User: The target is a TusA family sulfurtransferase from Sphingobium sp.

Target sequence: MTGVVPSSEDGTPVTVVDARGMRCPWPVLRAAKALREHQAVLIHTDDPRAEVELQALAQERAWAFTVRADGVFFVSRD

Starting nanobody binder, numbered sequentially along the chain: QVQLQESGGGLVQAGGSLRLSCAASGSTSGFLTMGWYRQAPGKQREFVAISIGTLLHYAGSVKGRFTISRDNAKNTVYLQMNSLEPEDTAVYYCNVDEDGLDYWGQGTQVTVSA

Expert: All structures and binding outcomes here are computed, not measured.

User: Does Asp102 to Met give this binder better affinity for the target?

Expert: No, much poorer predicted affinity, so the starting design remains the incumbent. Asp102, in the binder's CDR3, forms a salt bridge with target Lys33. Neutral methionine cannot pair with that charge, which may explain the loss, though the candidate has no reliable pose to inspect.

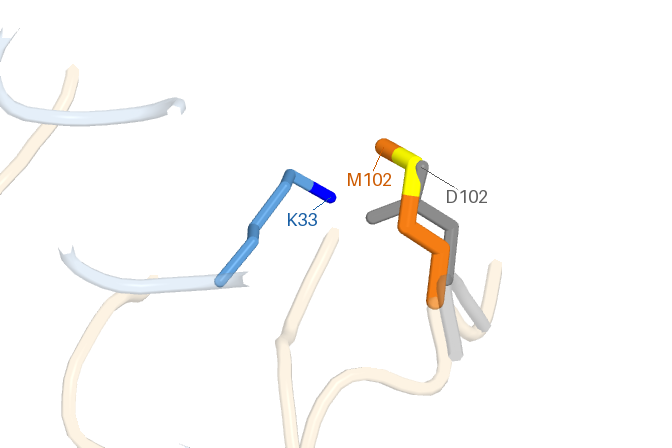
Asp102 to Met is overlaid on the earlier pose near target Lys33, with the old side chain gray, the new one orange and the target residue blue. These views use one predicted model apiece and draw its polar contacts as dashes; the text follows the consensus of the predictions, so the two can differ.

User: Would ordering Ile50 to Phe give me a better binder?

Expert: No, a far worse one is predicted. Ile50 in CDR2 rests against target Pro25 and Leu29. The candidate's placement is uncertain, but a rigid ring may be too bulky for that spot.

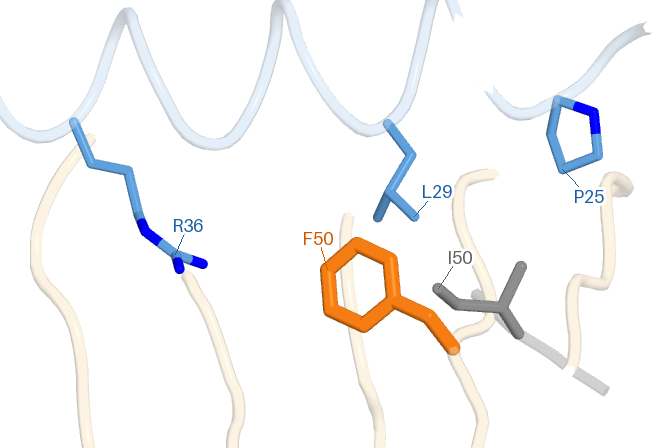
Ile50 to Phe is shown with target Pro25, Leu29 and Arg36.

User: Are His57 to Phe and Asp97 to Tyr likely to make the binder stickier?

Expert: Yes, much stickier in the prediction, and this candidate becomes the incumbent. In CDR2, Phe57 keeps histidine's packing against target Cys24, Pro25 and Glu53 but gives up the hydrogen bond to Glu53. In CDR3, Tyr97 lies against target Lys33 and Arg36, which aspartate only grazes. Binder Leu32 and Phe47 also gain contacts. Broader packing may explain the gain, but this comparison cannot credit either edit alone.

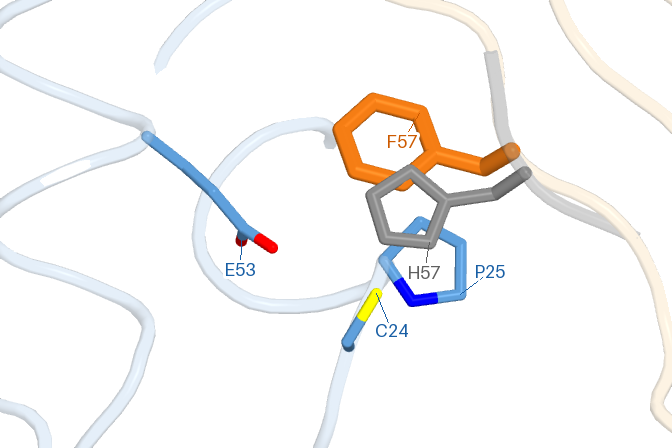
His57 to Phe is shown with target Cys24, Pro25 and Glu53.

User: Tighter or looser binding after Thr54 to Ile?

Expert: Neither, really, by prediction, so Thr54 stays. This CDR2 position loses its side-chain hydrogen bond to target Glu60 but keeps the backbone hydrogen bond and the packing, suggesting that the hydroxyl is dispensable.

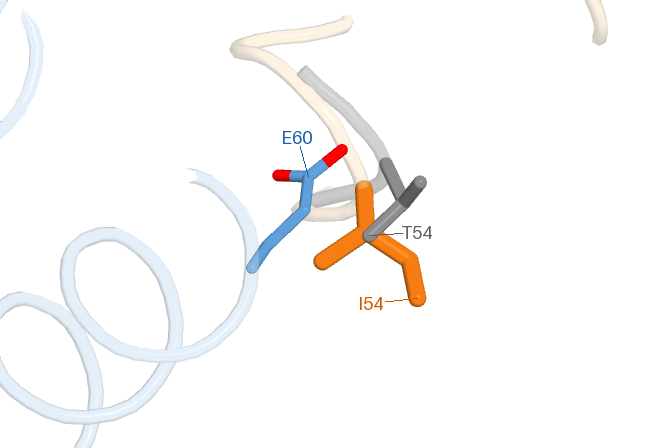
Thr54 to Ile is shown with target Glu60.

User: My colleague thinks Thr33 to Arg with Phe57 to Met binds more poorly than the incumbent. Is that true?

Expert: Yes, predicted binding is far poorer. In the incumbent, CDR1's Thr33 touches target Leu29, while Phe57 covers target Cys24, Pro25 and Glu53. The candidate finds no convincing arrangement. A long, charged side chain beside leucine, the loss of the ring, or both could be responsible.

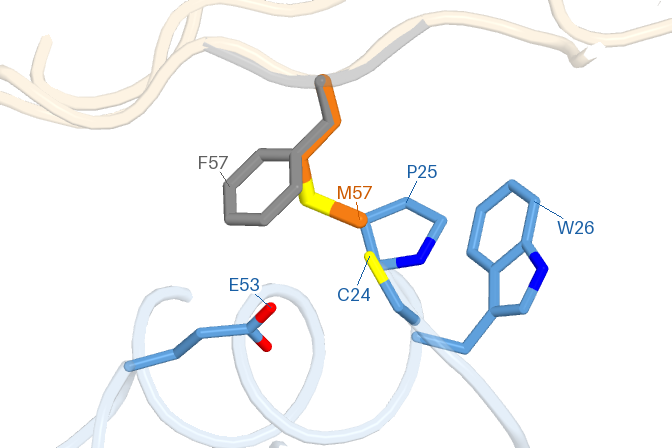
Phe57 to Met is overlaid on the earlier pose with target Cys24, Pro25, Trp26 and Glu53.

User: Does Glu98 to Trp give better affinity than the incumbent has?

Expert: No, much poorer computed affinity. Glu98 in CDR3 forms a salt bridge with target Arg36, whereas tryptophan merely leans against it. Binder Ser29 and Gly30 also lose their hydrogen bonds to that arginine, and Leu32 loses its packing there. The glutamate may hold the arginine in place for CDR1.

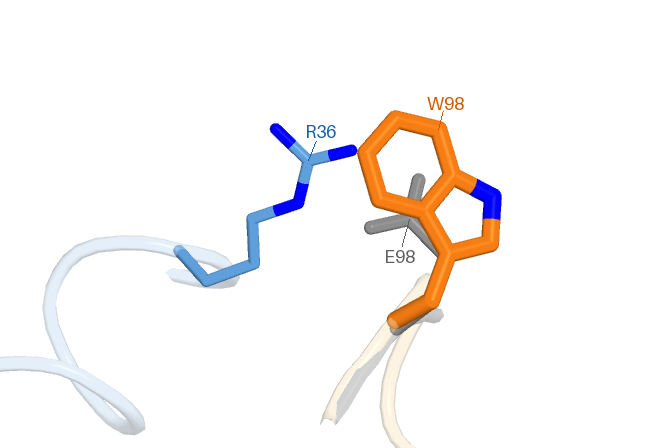
Glu98 to Trp is shown with target Arg36.

User: Would ordering Ser29 to Asp with Leu55 to Thr give me a better binder?

Expert: No, a worse one is expected. In CDR1, Asp29 replaces a hydrogen bond to target Arg36 with a salt bridge. In CDR2, Thr55 loses leucine's contact with target Leu57 and only brushes target Glu53 and Glu60. The lost hydrophobic contact may outweigh the new charge pair, though their effects are not separated.

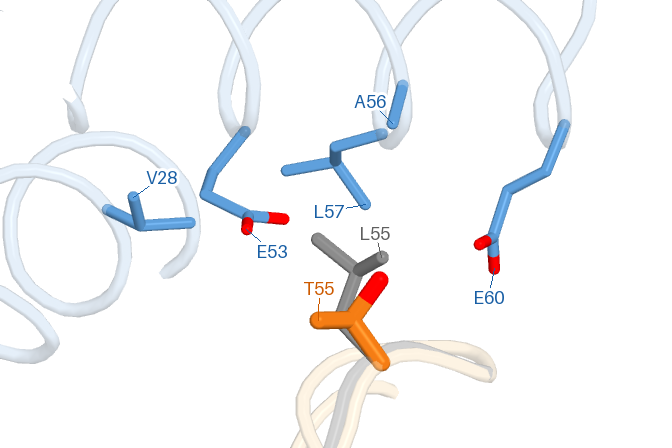
Leu55 to Thr is shown with target Glu53, Leu57 and Glu60.

User: Is Phe57 to Val likely to make the binder stickier?

Expert: No, it is predicted to be far less sticky. No dependable pose emerges, but valine is probably too short to cover target Cys24, Pro25 and Glu53 as the ring does.

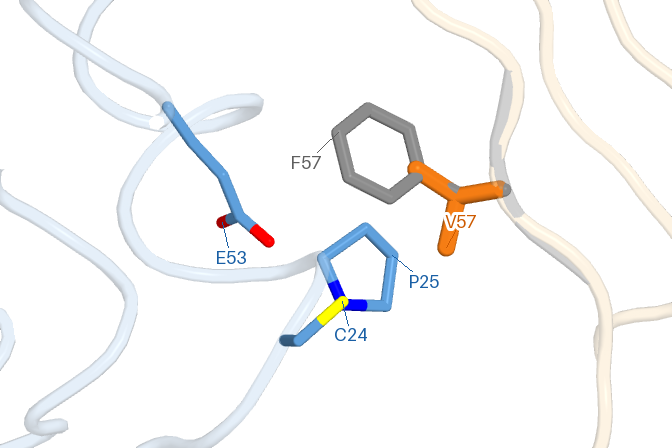
Phe57 to Val is overlaid on the earlier pose with target Cys24, Pro25 and Glu53.

User: Tighter or looser after Thr54 to Ser?

Expert: Modelled binding is about the same, and the incumbent stays. Serine keeps the backbone and side-chain hydrogen bonds to target Glu60 but loses the packing. Together with the isoleucine candidate, this suggests that the backbone bond matters more than the side chain.

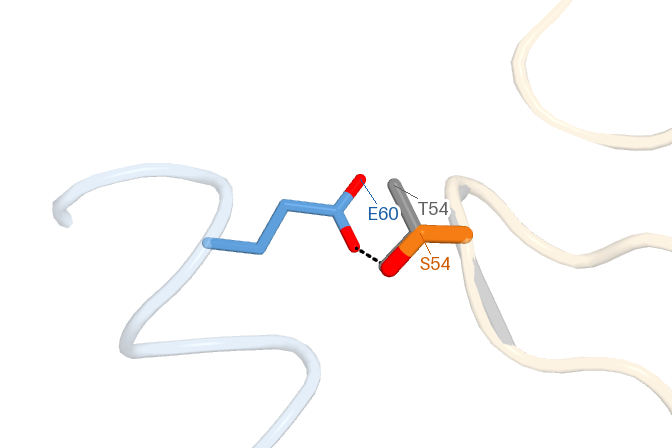
Thr54 to Ser is shown with target Glu60.

User: Is my colleague right that Phe57 to His with Tyr97 to Glu weakens binding?

Expert: Yes, the predicted loss is large, and the candidate cannot be placed reliably. Histidine offers a more polar ring to the patch around target Pro25, and glutamate lacks tyrosine's broad face for target Lys33 and Arg36. Either change could contribute.

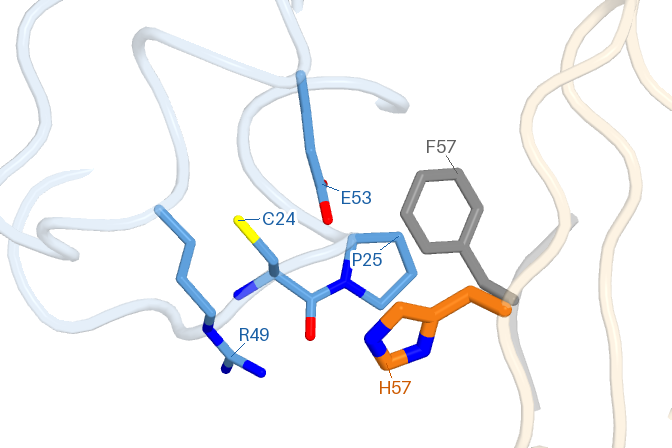
Phe57 to His is shown with target Cys24, Pro25, Arg49 and Glu53.

User: Do Ile52 to Gly and Gly53 to Tyr give better affinity?

Expert: No, much poorer predicted affinity. In CDR2, Ile52 nestles against target Val28, Leu29 and Leu57, while Gly53 hardly reaches target Glu60. The candidate's pose is unresolved, but stripping away the hydrophobic side chain or crowding the loop with tyrosine could each do harm.

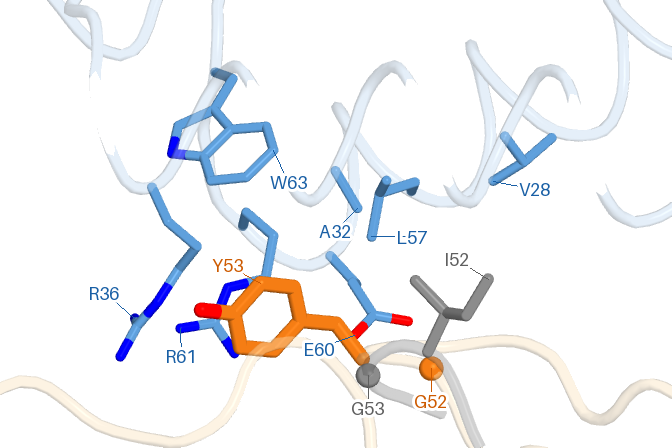
Ile52 to Gly and Gly53 to Tyr are overlaid on the earlier pose with target Val28, Leu57, Glu60 and Arg61.

User: Would ordering Ile52 to Leu give me a better binder?

Expert: No, a far worse one is predicted, with no trustworthy pose. Leucine matches isoleucine in size and is also hydrophobic, but it branches differently. The fit against target Val28, Leu29 and Leu57 therefore seems to depend on shape.

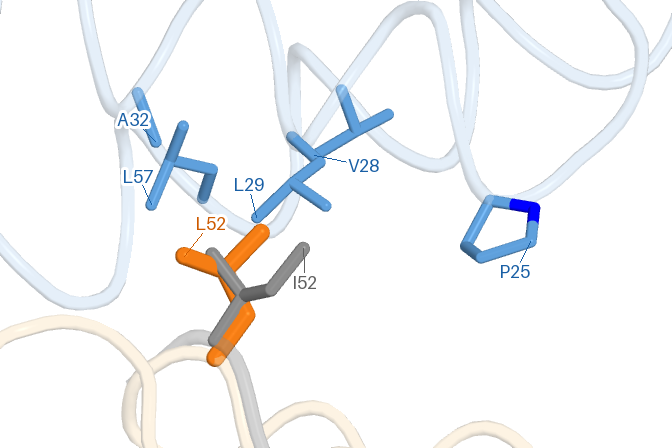
Ile52 to Leu is shown with target Val28, Leu29, Ala32 and Leu57.

User: Are Thr33 to Ile and Thr54 to Lys likely to make the binder stickier?

Expert: Yes, it is predicted to be stickier, and both edits join the incumbent. Ile33 keeps threonine's contact with target Leu29 and also reaches target Ala32 and Lys33. Binder Ile52 takes over from Leu32 in touching that alanine. Lys54 loses the side-chain hydrogen bond to target Glu60, keeps the backbone bond and packing, and shows no salt bridge. Fuller nonpolar packing is a plausible cause, but neither edit is tested alone.

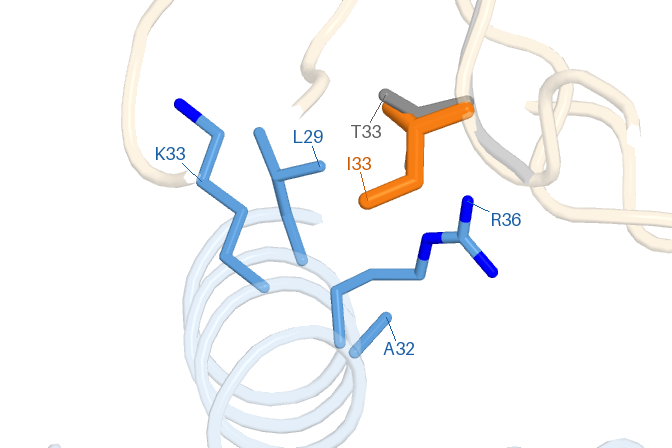
Thr33 to Ile is shown with target Leu29, Ala32, Lys33 and Arg36.

User: Tighter or looser after Leu32 to Phe with Ile33 to Leu?

Expert: Looser, as modelled. In CDR1, Phe32 keeps contact with target Arg36 and Arg61 and adds target Leu57 and Trp63. However, binder Leu33 no longer reaches target Leu29, and binder Ile52 loses target Leu57. The added reach may come at the expense of a better existing fit.

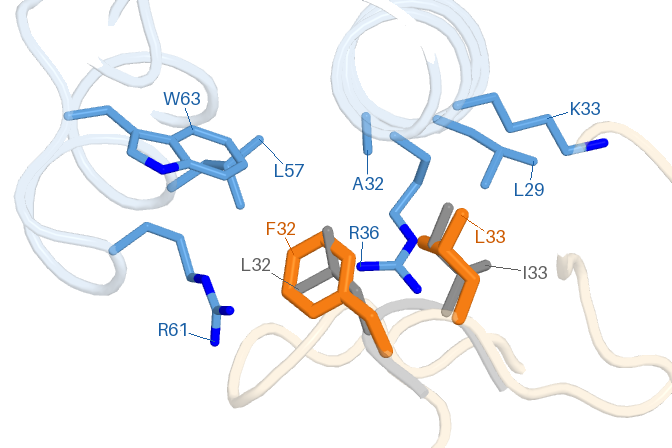
Leu32 to Phe and Ile33 to Leu are shown with target Leu29, Arg36, Leu57, Arg61 and Trp63.

User: My colleague expects Gly53 to Gln with Tyr97 to His to bind more poorly. What is your opinion?

Expert: The prediction agrees, by a wide margin. Gln53 gains packing against target Glu60, but His97 retains only target Lys33, losing tyrosine's contact with Arg36. Binder Ile52 also parts from target Leu57. The smaller ring, a shift in CDR2 without its glycine, or both may be to blame.

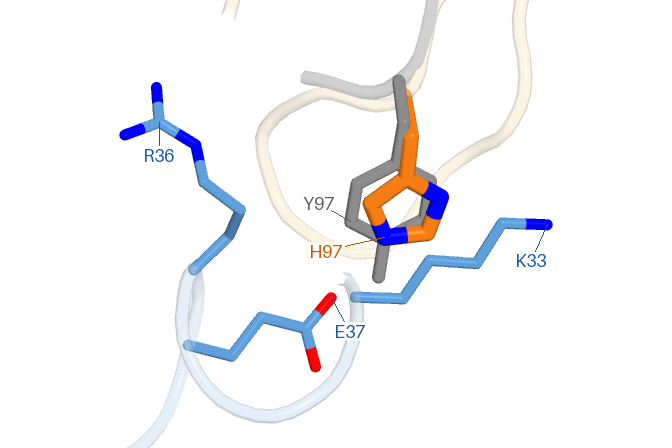
Tyr97 to His is shown with target Lys33, Arg36 and Glu37.

User: Does Tyr97 to Asp give better affinity than the incumbent has?

Expert: No, poorer computed affinity. The restored aspartate now forms salt bridges with target Lys33 and Arg36, yet binder Ile52 loses target Ala32, and binder Gly100 loses its backbone hydrogen bond to target Glu37. This single edit supports a role for tyrosine itself, whose ring may suit those long basic side chains better than another negative charge does.

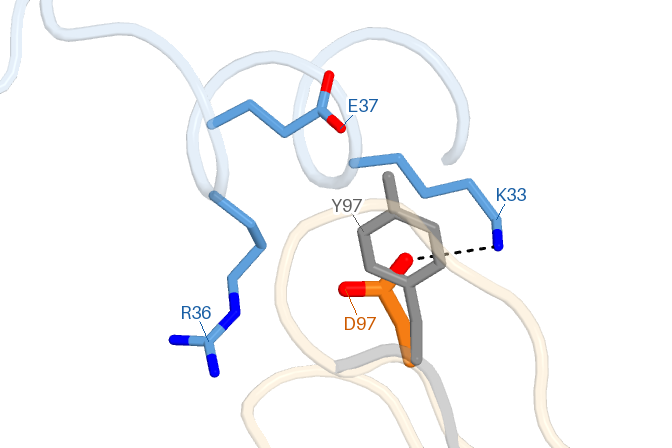
Tyr97 to Asp is shown with target Lys33, Arg36 and Glu37.

User: Would ordering Leu55 to Arg give me a better binder?

Expert: Yes, a better one is predicted, and it becomes the incumbent. Arg55 preserves leucine's contact with target Leu57, adds target Ala56 and forms a salt bridge with target Glu53. Binder Phe57 also reaches target Arg49. Arginine's long stem apparently supplies the packing that threonine lacks here, while its tip pairs with the acid.

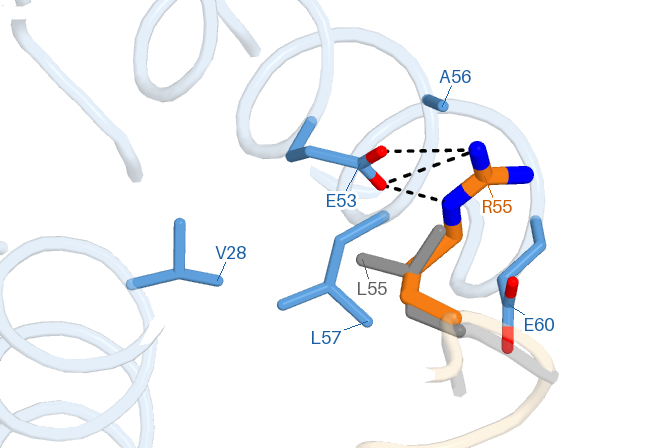
Leu55 to Arg is shown with target Glu53, Ala56 and Leu57.

User: Are Gly30 to Pro and Tyr97 to Asn likely to make the binder stickier?

Expert: No, it is predicted to be less sticky, so neither edit is kept. In CDR1, Pro30 loses glycine's backbone hydrogen bond to target Arg36 and makes no lasting contact. Asn97 touches target Lys33 but no longer Arg36. Hydrogen bonds from binder Ser29 to target Arg36 and from binder Gly100 to target Glu37 also disappear. Both edits may loosen the network around that arginine.

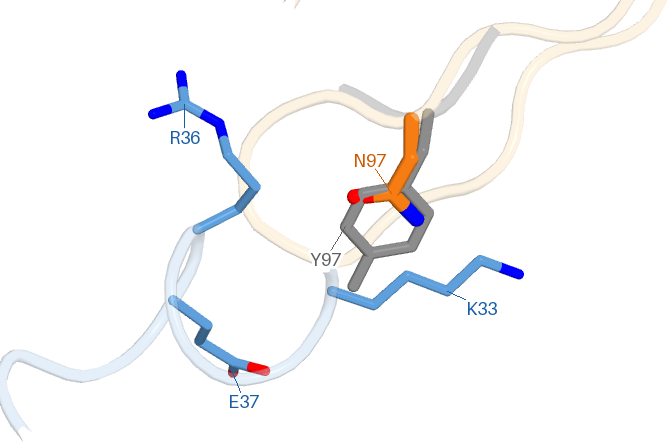
Tyr97 to Asn is shown with target Lys33, Arg36 and Glu37.

User: Which design is best overall?

Expert: It is the incumbent carrying Thr33 to Ile, Thr54 to Lys, Leu55 to Arg, His57 to Phe and Asp97 to Tyr. Its predicted binding is far better than the starting design's, and its interface is modelled with confidence.

Final sequence: QVQLQESGGGLVQAGGSLRLSCAASGSTSGFLIMGWYRQAPGKQREFVAISIGKRLFYAGSVKGRFTISRDNAKNTVYLQMNSLEPEDTAVYYCNVYEDGLDYWGQGTQVTVSA

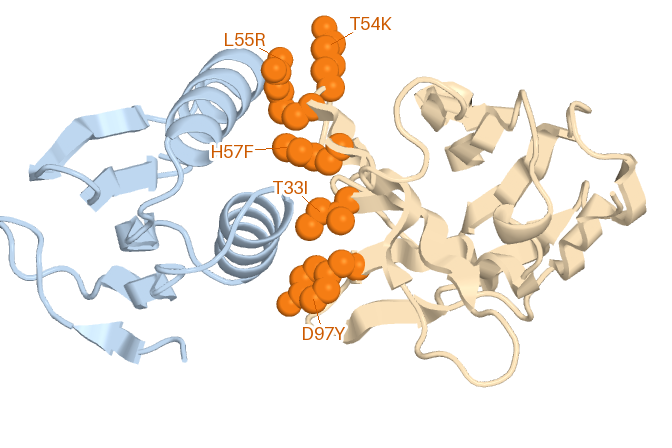
The final complex shows the target in pale blue and the binder in pale orange, with side chains that differ from the start as orange spheres.

User: What does this target want from a binder?

Expert: The predictions favor closely fitted hydrophobic side chains against the target helix running through Pro25, Val28, Leu29 and Ala32. The binder supplies isoleucines at 33, 50 and 52, framework Phe47, and Phe57.

Around that core, they favor complementary charges: binder Glu98 for target Arg36, binder Asp102 for target Lys33, and binder Arg55 for target Glu53. Binder position 97 does best with tyrosine, even though an acid can form salt bridges there. Binder Ser29, Gly30 and Leu32 complete the network around target Arg36. Binder position 54 tolerates varied side chains, with its backbone bonded to target Glu60.

The predictions argue against removing the binder's acids at 98 and 102, enlarging Ile50 to a ring, changing the branching of Ile52 or shrinking Phe57. Replacing binder Gly30 or Gly53, or enlarging Leu32, also looks risky, though that evidence comes only from paired edits.